# Design review: a minibinder for succinate dehydrogenase assembly factor 1B

The target is mitochondrial succinate dehydrogenase assembly factor 1B from Dictyostelium discoideum.

Target sequence: MSSKIIKENKRLVLDLYKRCLYSAKRCPKYQNQMMMESYIKLKFRSNKEIHQKDFETIENLLKQGEEELKSMNDFHELRAKSKSGQDHESILNDCFDDDFNYIGSTPTVKK

Starting minibinder: MTTKEKIEVLIKNQKKVAIKFYAGGLNEGELKEEIRKAQELIETGEAIKRGAKMESDIIILEYIILFLKYLKVILQEELKKVIAASQ

Computed backbone of the complex, before any changes:
């Protein structure tokens, strides 16, 4: 029973990770894609530290990850329905403004 | 204020945090303050979402909240680096 659940949870985690990365790659701006990919990778890495028999925590995180994936995909769907003159397109573009032309580069600590 | 107007204010405040981070050179105290601001903005976004009626507004707020969580995580990683460098 426990070994079967551990294997199924590992399969579900890897499947969710792959689907999240696929959704992030749908971002039309490269900087937004890199931002979302970085977030997904950091979150997945931190979740790897959870004991594989802590089923309640793993299952709750899978549920949370599915909800976040739905949010990403819902936004992709909303953007795809938008044409010129759509209510939120300009606001969403401003949200991910890269005025300094540096997203995806790790800032170097100078101090 | 309407939900859309609250969203616009939220985006403006998120951009202020992002600009400070991307400009670089933040010390430990400054990073702690920006992390606090990012968390406050997440909580504000969640509150706006609880009052939002339009599905499009909810979808947009959920995406902005994800972006704010990303900013908070990046700020926290930078803070770890600054603390380590000071030791």

All structures and effects on binding described here are computed, so they are presumably sensible estimates but not measurements.

## 1. Tyr70Phe

In the starting design, Tyr70 on binder helix 3 lies against the target's Met35, Ser38 and Tyr39. Removing its hydroxyl leaves computed binding about the same, and the start remains the current lead. Phe70 still meets Met35 and Tyr39, suggesting that the hydroxyl contributes little here.

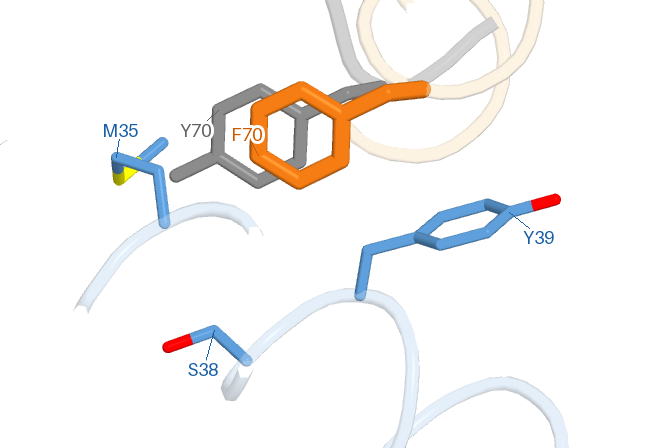
Tyr70Phe, with the old side chain in gray, the new one in orange and target Met35, Ser38 and Tyr39 in blue. In every panel, a dashed line is a polar contact in that particular model; the text follows the consensus of the predictions, so the two can differ.

## 2. Tyr22Met + Ile74Leu

Tyr22 on binder helix 1 touches target Phe100 and Ile103, while Ile74 on helix 3 has no consistent partner. The pair brings a large predicted gain and becomes the current lead.

Met22 makes no lasting contact, but Leu74 reaches target Met35 and Ser38, and binder Tyr70 gains a hydrogen bond to target Glu68. Leucine, which branches farther from the backbone, may fit this helical surface better, though neither change is tested alone.

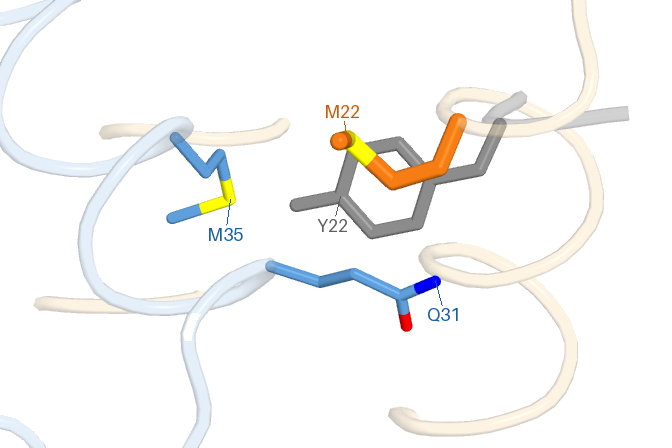
Tyr22Met near target Gln31 and Met35, with the old binder overlaid on the new pose.

## 3. Phe67Leu

Binder Phe67, on helix 3, sits among target Asn32, Met35, Met36 and Phe96. With leucine there, the modelled interface improves, and the change is carried forward. Leu67 keeps all of these partners except Phe96. A smaller aliphatic group may settle more easily, but the contacts alone do not explain the gain.

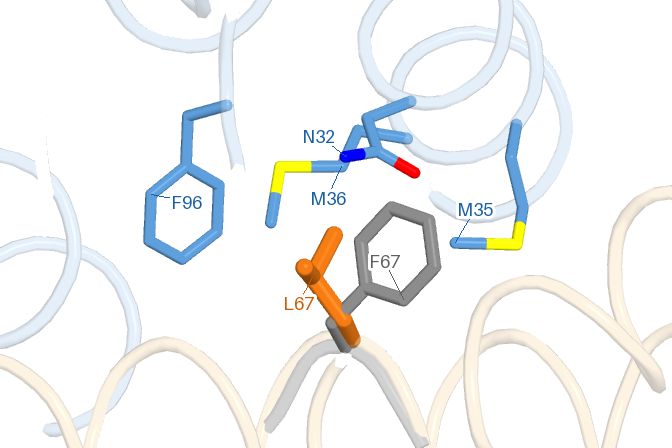
Phe67Leu among target Asn32, Met35, Met36 and Phe96.

## 4. Leu66Arg

Next door on the binder, Leu66 rests against target Glu68 and Met72. The mutant is predicted to bind far more weakly than the current lead and is dropped. Arg66 retains both partners and even forms a salt bridge with Glu68. Partly burying a charge probably costs more than the ion pair returns.

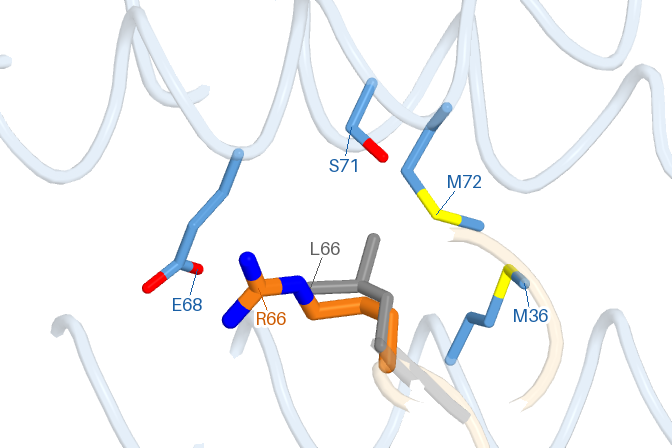
Leu66Arg beside target Met36, Glu68, Ser71 and Met72.

## 5. Val73Trp + Leu74Ile

On binder helix 3, Val73 touches target Tyr39, and Leu74 meets Met35, Ser38 and Tyr39. Computed binding goes down sharply, so neither change is kept.

Trp73 extends to target Leu42, but Ile74 holds only Met35 and the binder shifts position. The bulky indole, the return to isoleucine or both could be responsible.

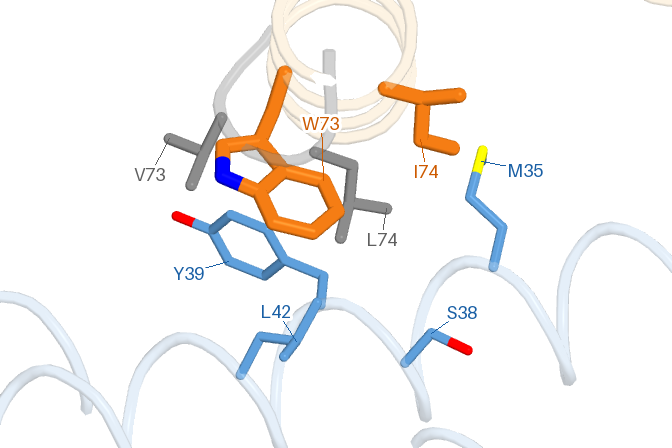
Val73Trp + Leu74Ile against target Met35, Ser38, Tyr39 and Leu42.

## 6. Glu8Phe + Glu62Thr

Glu8 on binder helix 1 contacts target Ile91, and Glu62 on helix 3 sits near the like charge of target Asp74. Predicted binding is essentially unchanged, and the current lead stands.

Phe8 spreads over target Ser90, Ile91 and Asp94, while Thr62 grazes Ser71. Added surface and relief of a likely repulsion bring no net benefit, perhaps because other contacts lapse, including that of binder Ile7 with Ile91.

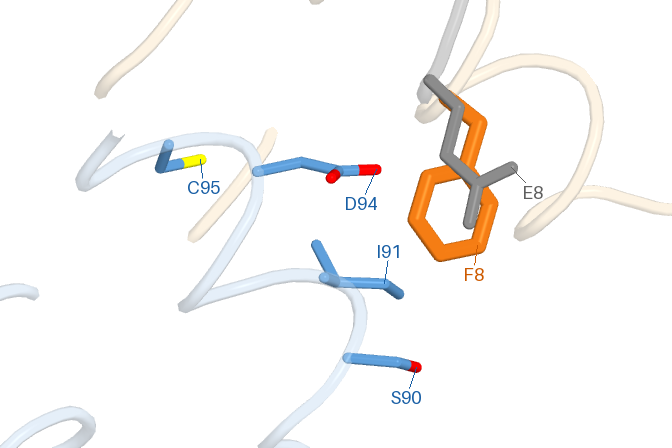
Glu8Phe beside target Ser90, Ile91, Asp94 and Cys95.

## 7. Ile19Asn

Ile19, on binder helix 1, only brushes target Gln31, Tyr102 and Ile103. A slight predicted gain makes this mutant the current lead. Asn19 forms a hydrogen bond with Gln31, which binder Met22 now touches too. An amide with a polar partner plausibly suits this spot better than a loosely engaged hydrophobic group.

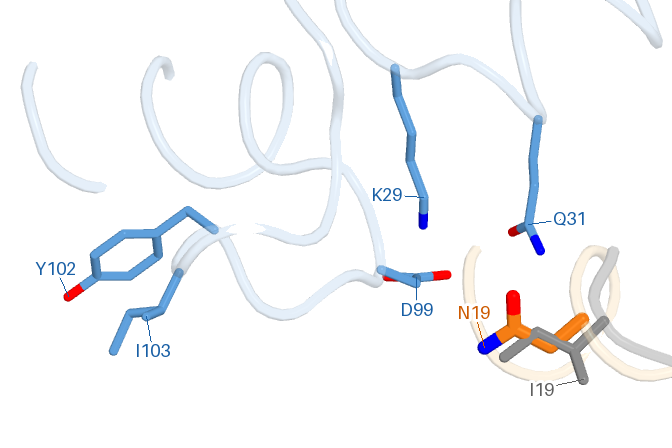
Ile19Asn with target Lys29, Gln31, Asp99, Tyr102 and Ile103.

## 8. Val73Met + Leu74Tyr

Binder Val73 and Leu74 share target Tyr39, with Leu74 also covering Met35 and Ser38. The modelled interface deteriorates greatly, and both changes are discarded.

Met73 adds target Leu42, while Tyr74 leaves Met35 and Ser38 for Ile103 and a hydrogen bond to the Tyr39 backbone. The binder moves, which suggests that this larger pair does not fit the previous arrangement.

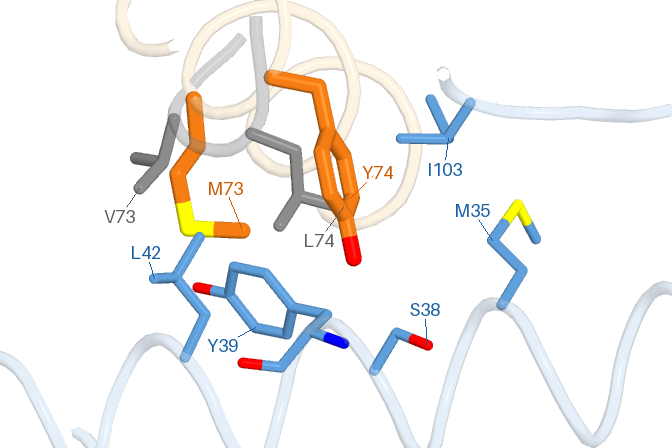
Val73Met + Leu74Tyr with target Met35, Ser38, Tyr39, Leu42 and Ile103.

## 9. Glu8Ala

In the current lead, binder Glu8 has only glancing contact with target Ser90 and Ile91. Trimming it to alanine makes no appreciable difference to computed binding and is not retained. Ala8 meets target Tyr102, including through a backbone hydrogen bond. Together with mutant 6, this suggests a permissive position.

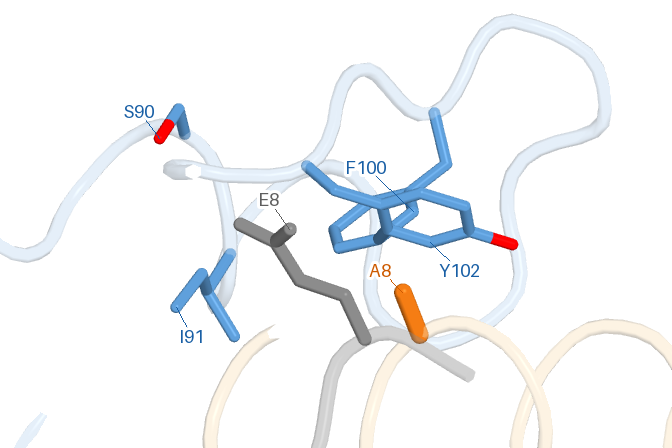
Glu8Ala with target Ser90, Ile91, Phe100 and Tyr102.

## 10. Asp57His + Tyr70Val

On binder helix 3, Asp57 skims target His88, while Tyr70 lies against Met36 and Tyr39 and hydrogen-bonds to Glu68. The mutant is predicted to bind more tightly and takes over as the current lead.

His57 lightly touches target Glu89 and Ile91. Val70 gives up the hydrogen bond and nestles among target Met35, Met36 and Tyr39, and binder Ile60 and Tyr63 pick up target Phe96 and Met72, respectively. A compact residue at 70 may seat the helix better, but its share cannot be separated from that of His57.

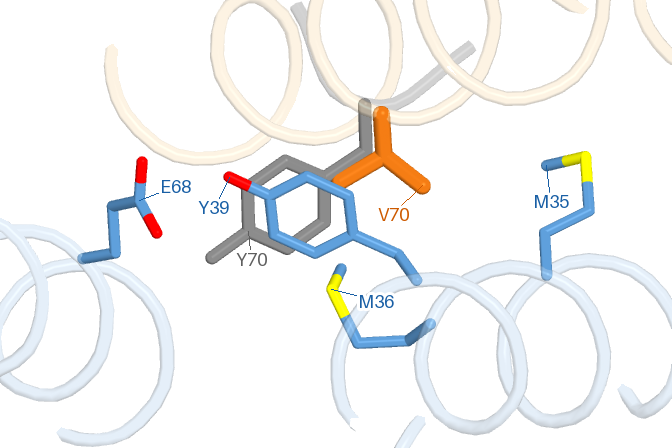
Tyr70Val among target Met35, Met36, Tyr39 and Glu68.

## 11. Lys15Glu

Lys15 on binder helix 1 hydrogen-bonds to the backbone of target Cys95 and lies near the positive Lys29. Reversing its charge yields neither a predicted gain nor a loss, so lysine stays. In a shifted pose, Glu15 forms a salt bridge with Lys29 but approaches target Glu89, apparently trading one repulsion for another.

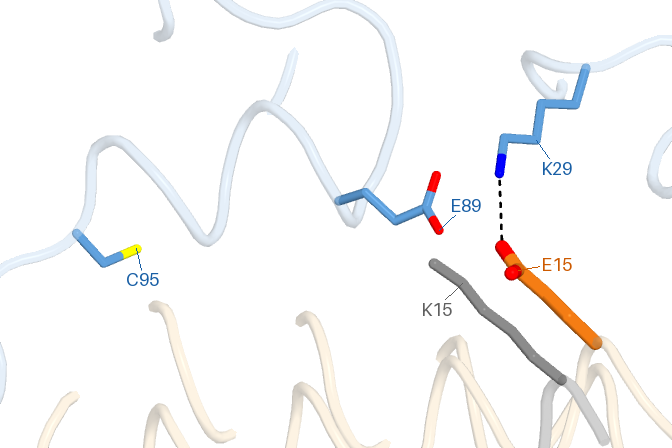
Lys15Glu with target Lys29, Glu89 and Cys95.

## 12. Ile59Met + Leu66Asn

Along binder helix 3, Ile59 fits against target Asp74, Phe75 and Leu78, and Leu66 against Met36 and Glu68. The result is a large predicted loss, leaving the current lead in place.

Met59 keeps only Leu78, and Asn66 makes faint contact with target Met36 and Phe75. Poorer nonpolar packing at either or both sites is the likely cause.

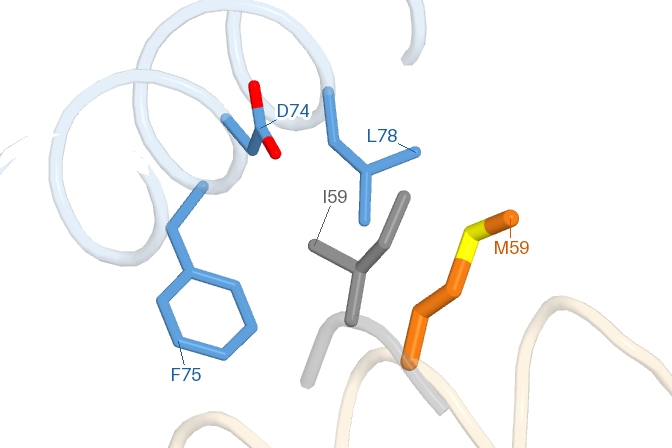
Ile59Met against target Asp74, Phe75 and Leu78.

## 13. Ile11Leu + Leu74Tyr

Ile11 on binder helix 1 contacts target Cys95 and Phe96, and binder Leu74 contacts target Met35 and Ser38. Together the changes are predicted to weaken binding and are set aside.

Leu11 exchanges Phe96 for target Phe100 and Tyr102. Tyr74 loses Ser38 but stays on Met35, hydrogen-bonding to its backbone. As in mutant 8, the binder is displaced, which casts suspicion on the shared tyrosine without isolating it.

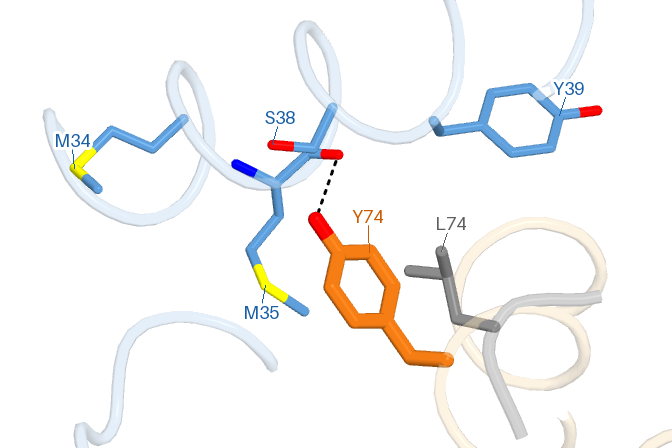
Leu74Tyr beside target Met34, Met35, Ser38 and Tyr39.

## 14. Ala23Lys + Lys69Arg

Neither Ala23 on binder helix 1 nor Lys69 on helix 3 has a regular target partner. Computed binding stays level, and the pair is not adopted. The replacements also make no stable contact, which probably explains the indifference.

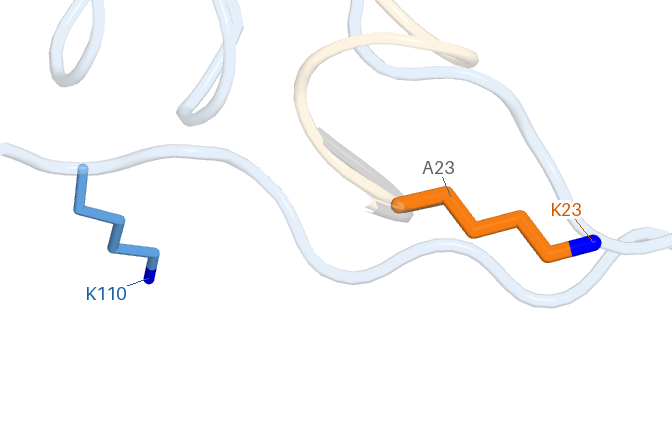
Ala23Lys with target Lys110.

## 15. Ile59Trp

This change affects only binder Ile59, which faces target Asp74, Phe75 and Leu78. The modelled interface deteriorates sharply, so isoleucine is kept.

Trp59 retains those partners and adds target Glu77, yet binder Lys4, Ile7 and Ile11 each lose an interaction. The large ring may alter how the binder sits, at a cost to helix 1.

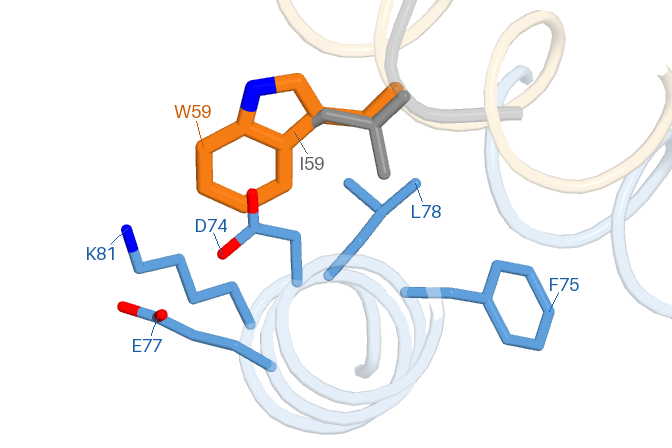
Ile59Trp with target Asp74, Phe75, Glu77, Leu78 and Lys81.

## 16. Phe21Val

Phe21 on binder helix 1 just reaches target Met35. The mutant is predicted to bind about as well as the current lead and does not replace it. Val21 loses that contact while binder Leu71 gains one with Met35, so the ring appears dispensable.

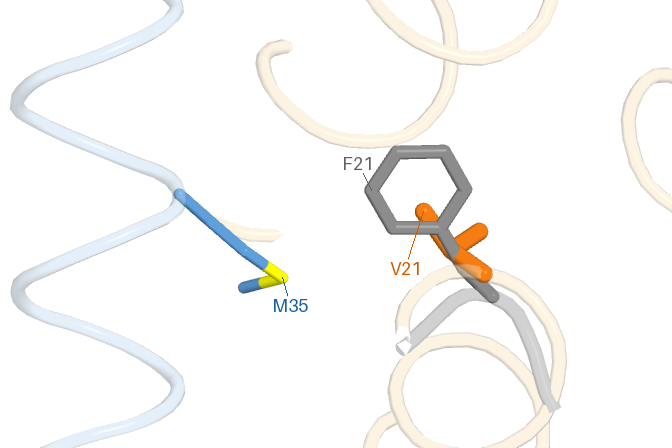
Phe21Val near target Met35.

## The best design

Mutant 10 is the best overall and is predicted to bind far more tightly than the start, with a confidently modelled interface. It carries Ile19Asn + Tyr22Met + Asp57His + Phe67Leu + Tyr70Val + Ile74Leu.

Final sequence: MTTKEKIEVLIKNQKKVANKFMAGGLNEGELKEEIRKAQELIETGEAIKRGAKMESHIIILEYIILLLKVLKVLLQEELKKVIAASQ

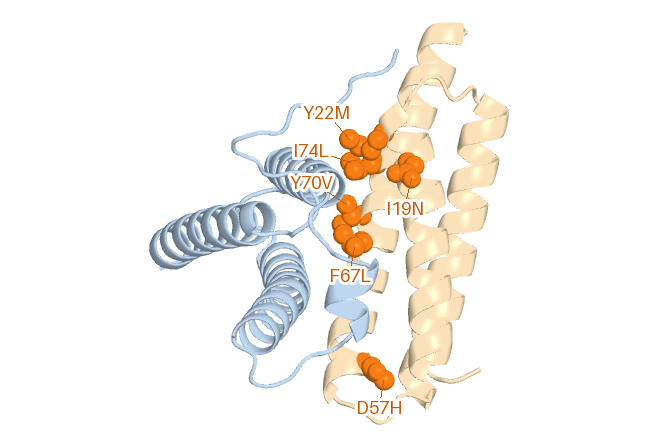
The final complex, with the target in pale blue, the binder in pale orange and side chains that differ from the start as orange spheres.

## What this target wants from a binder

The predictions favor a largely nonpolar face on binder helix 3. At one end, Ile59, Ile60 and Tyr63 cover the target surface around Phe75, Leu78 and Phe96, although positions 60 and 63 are never varied. Farther along, Leu66, Leu67, Val70, Val73 and Leu74 follow the target helix from Asn32 to Tyr39. Modest aliphatic side chains fare best, with direct evidence at 59, 66 and 67 and support only from paired changes at 70, 73 and 74.

On binder helix 1, Ile7 and Ile11 supply nonpolar contacts, and asparagine at 19, partnered with target Gln31, is slightly favored. Binder positions 8, 15, 21, 23, 62 and 69 appear tolerant of the changes tried.

The predictions argue against tryptophan at 59 and arginine at 66, and less directly against a neutral polar group at 66, extra bulk at 73 or replacing Leu74 with isoleucine or tyrosine. A new salt bridge or hydrogen bond does not by itself signal a predicted gain, and the fit of helix 3 seems to matter more.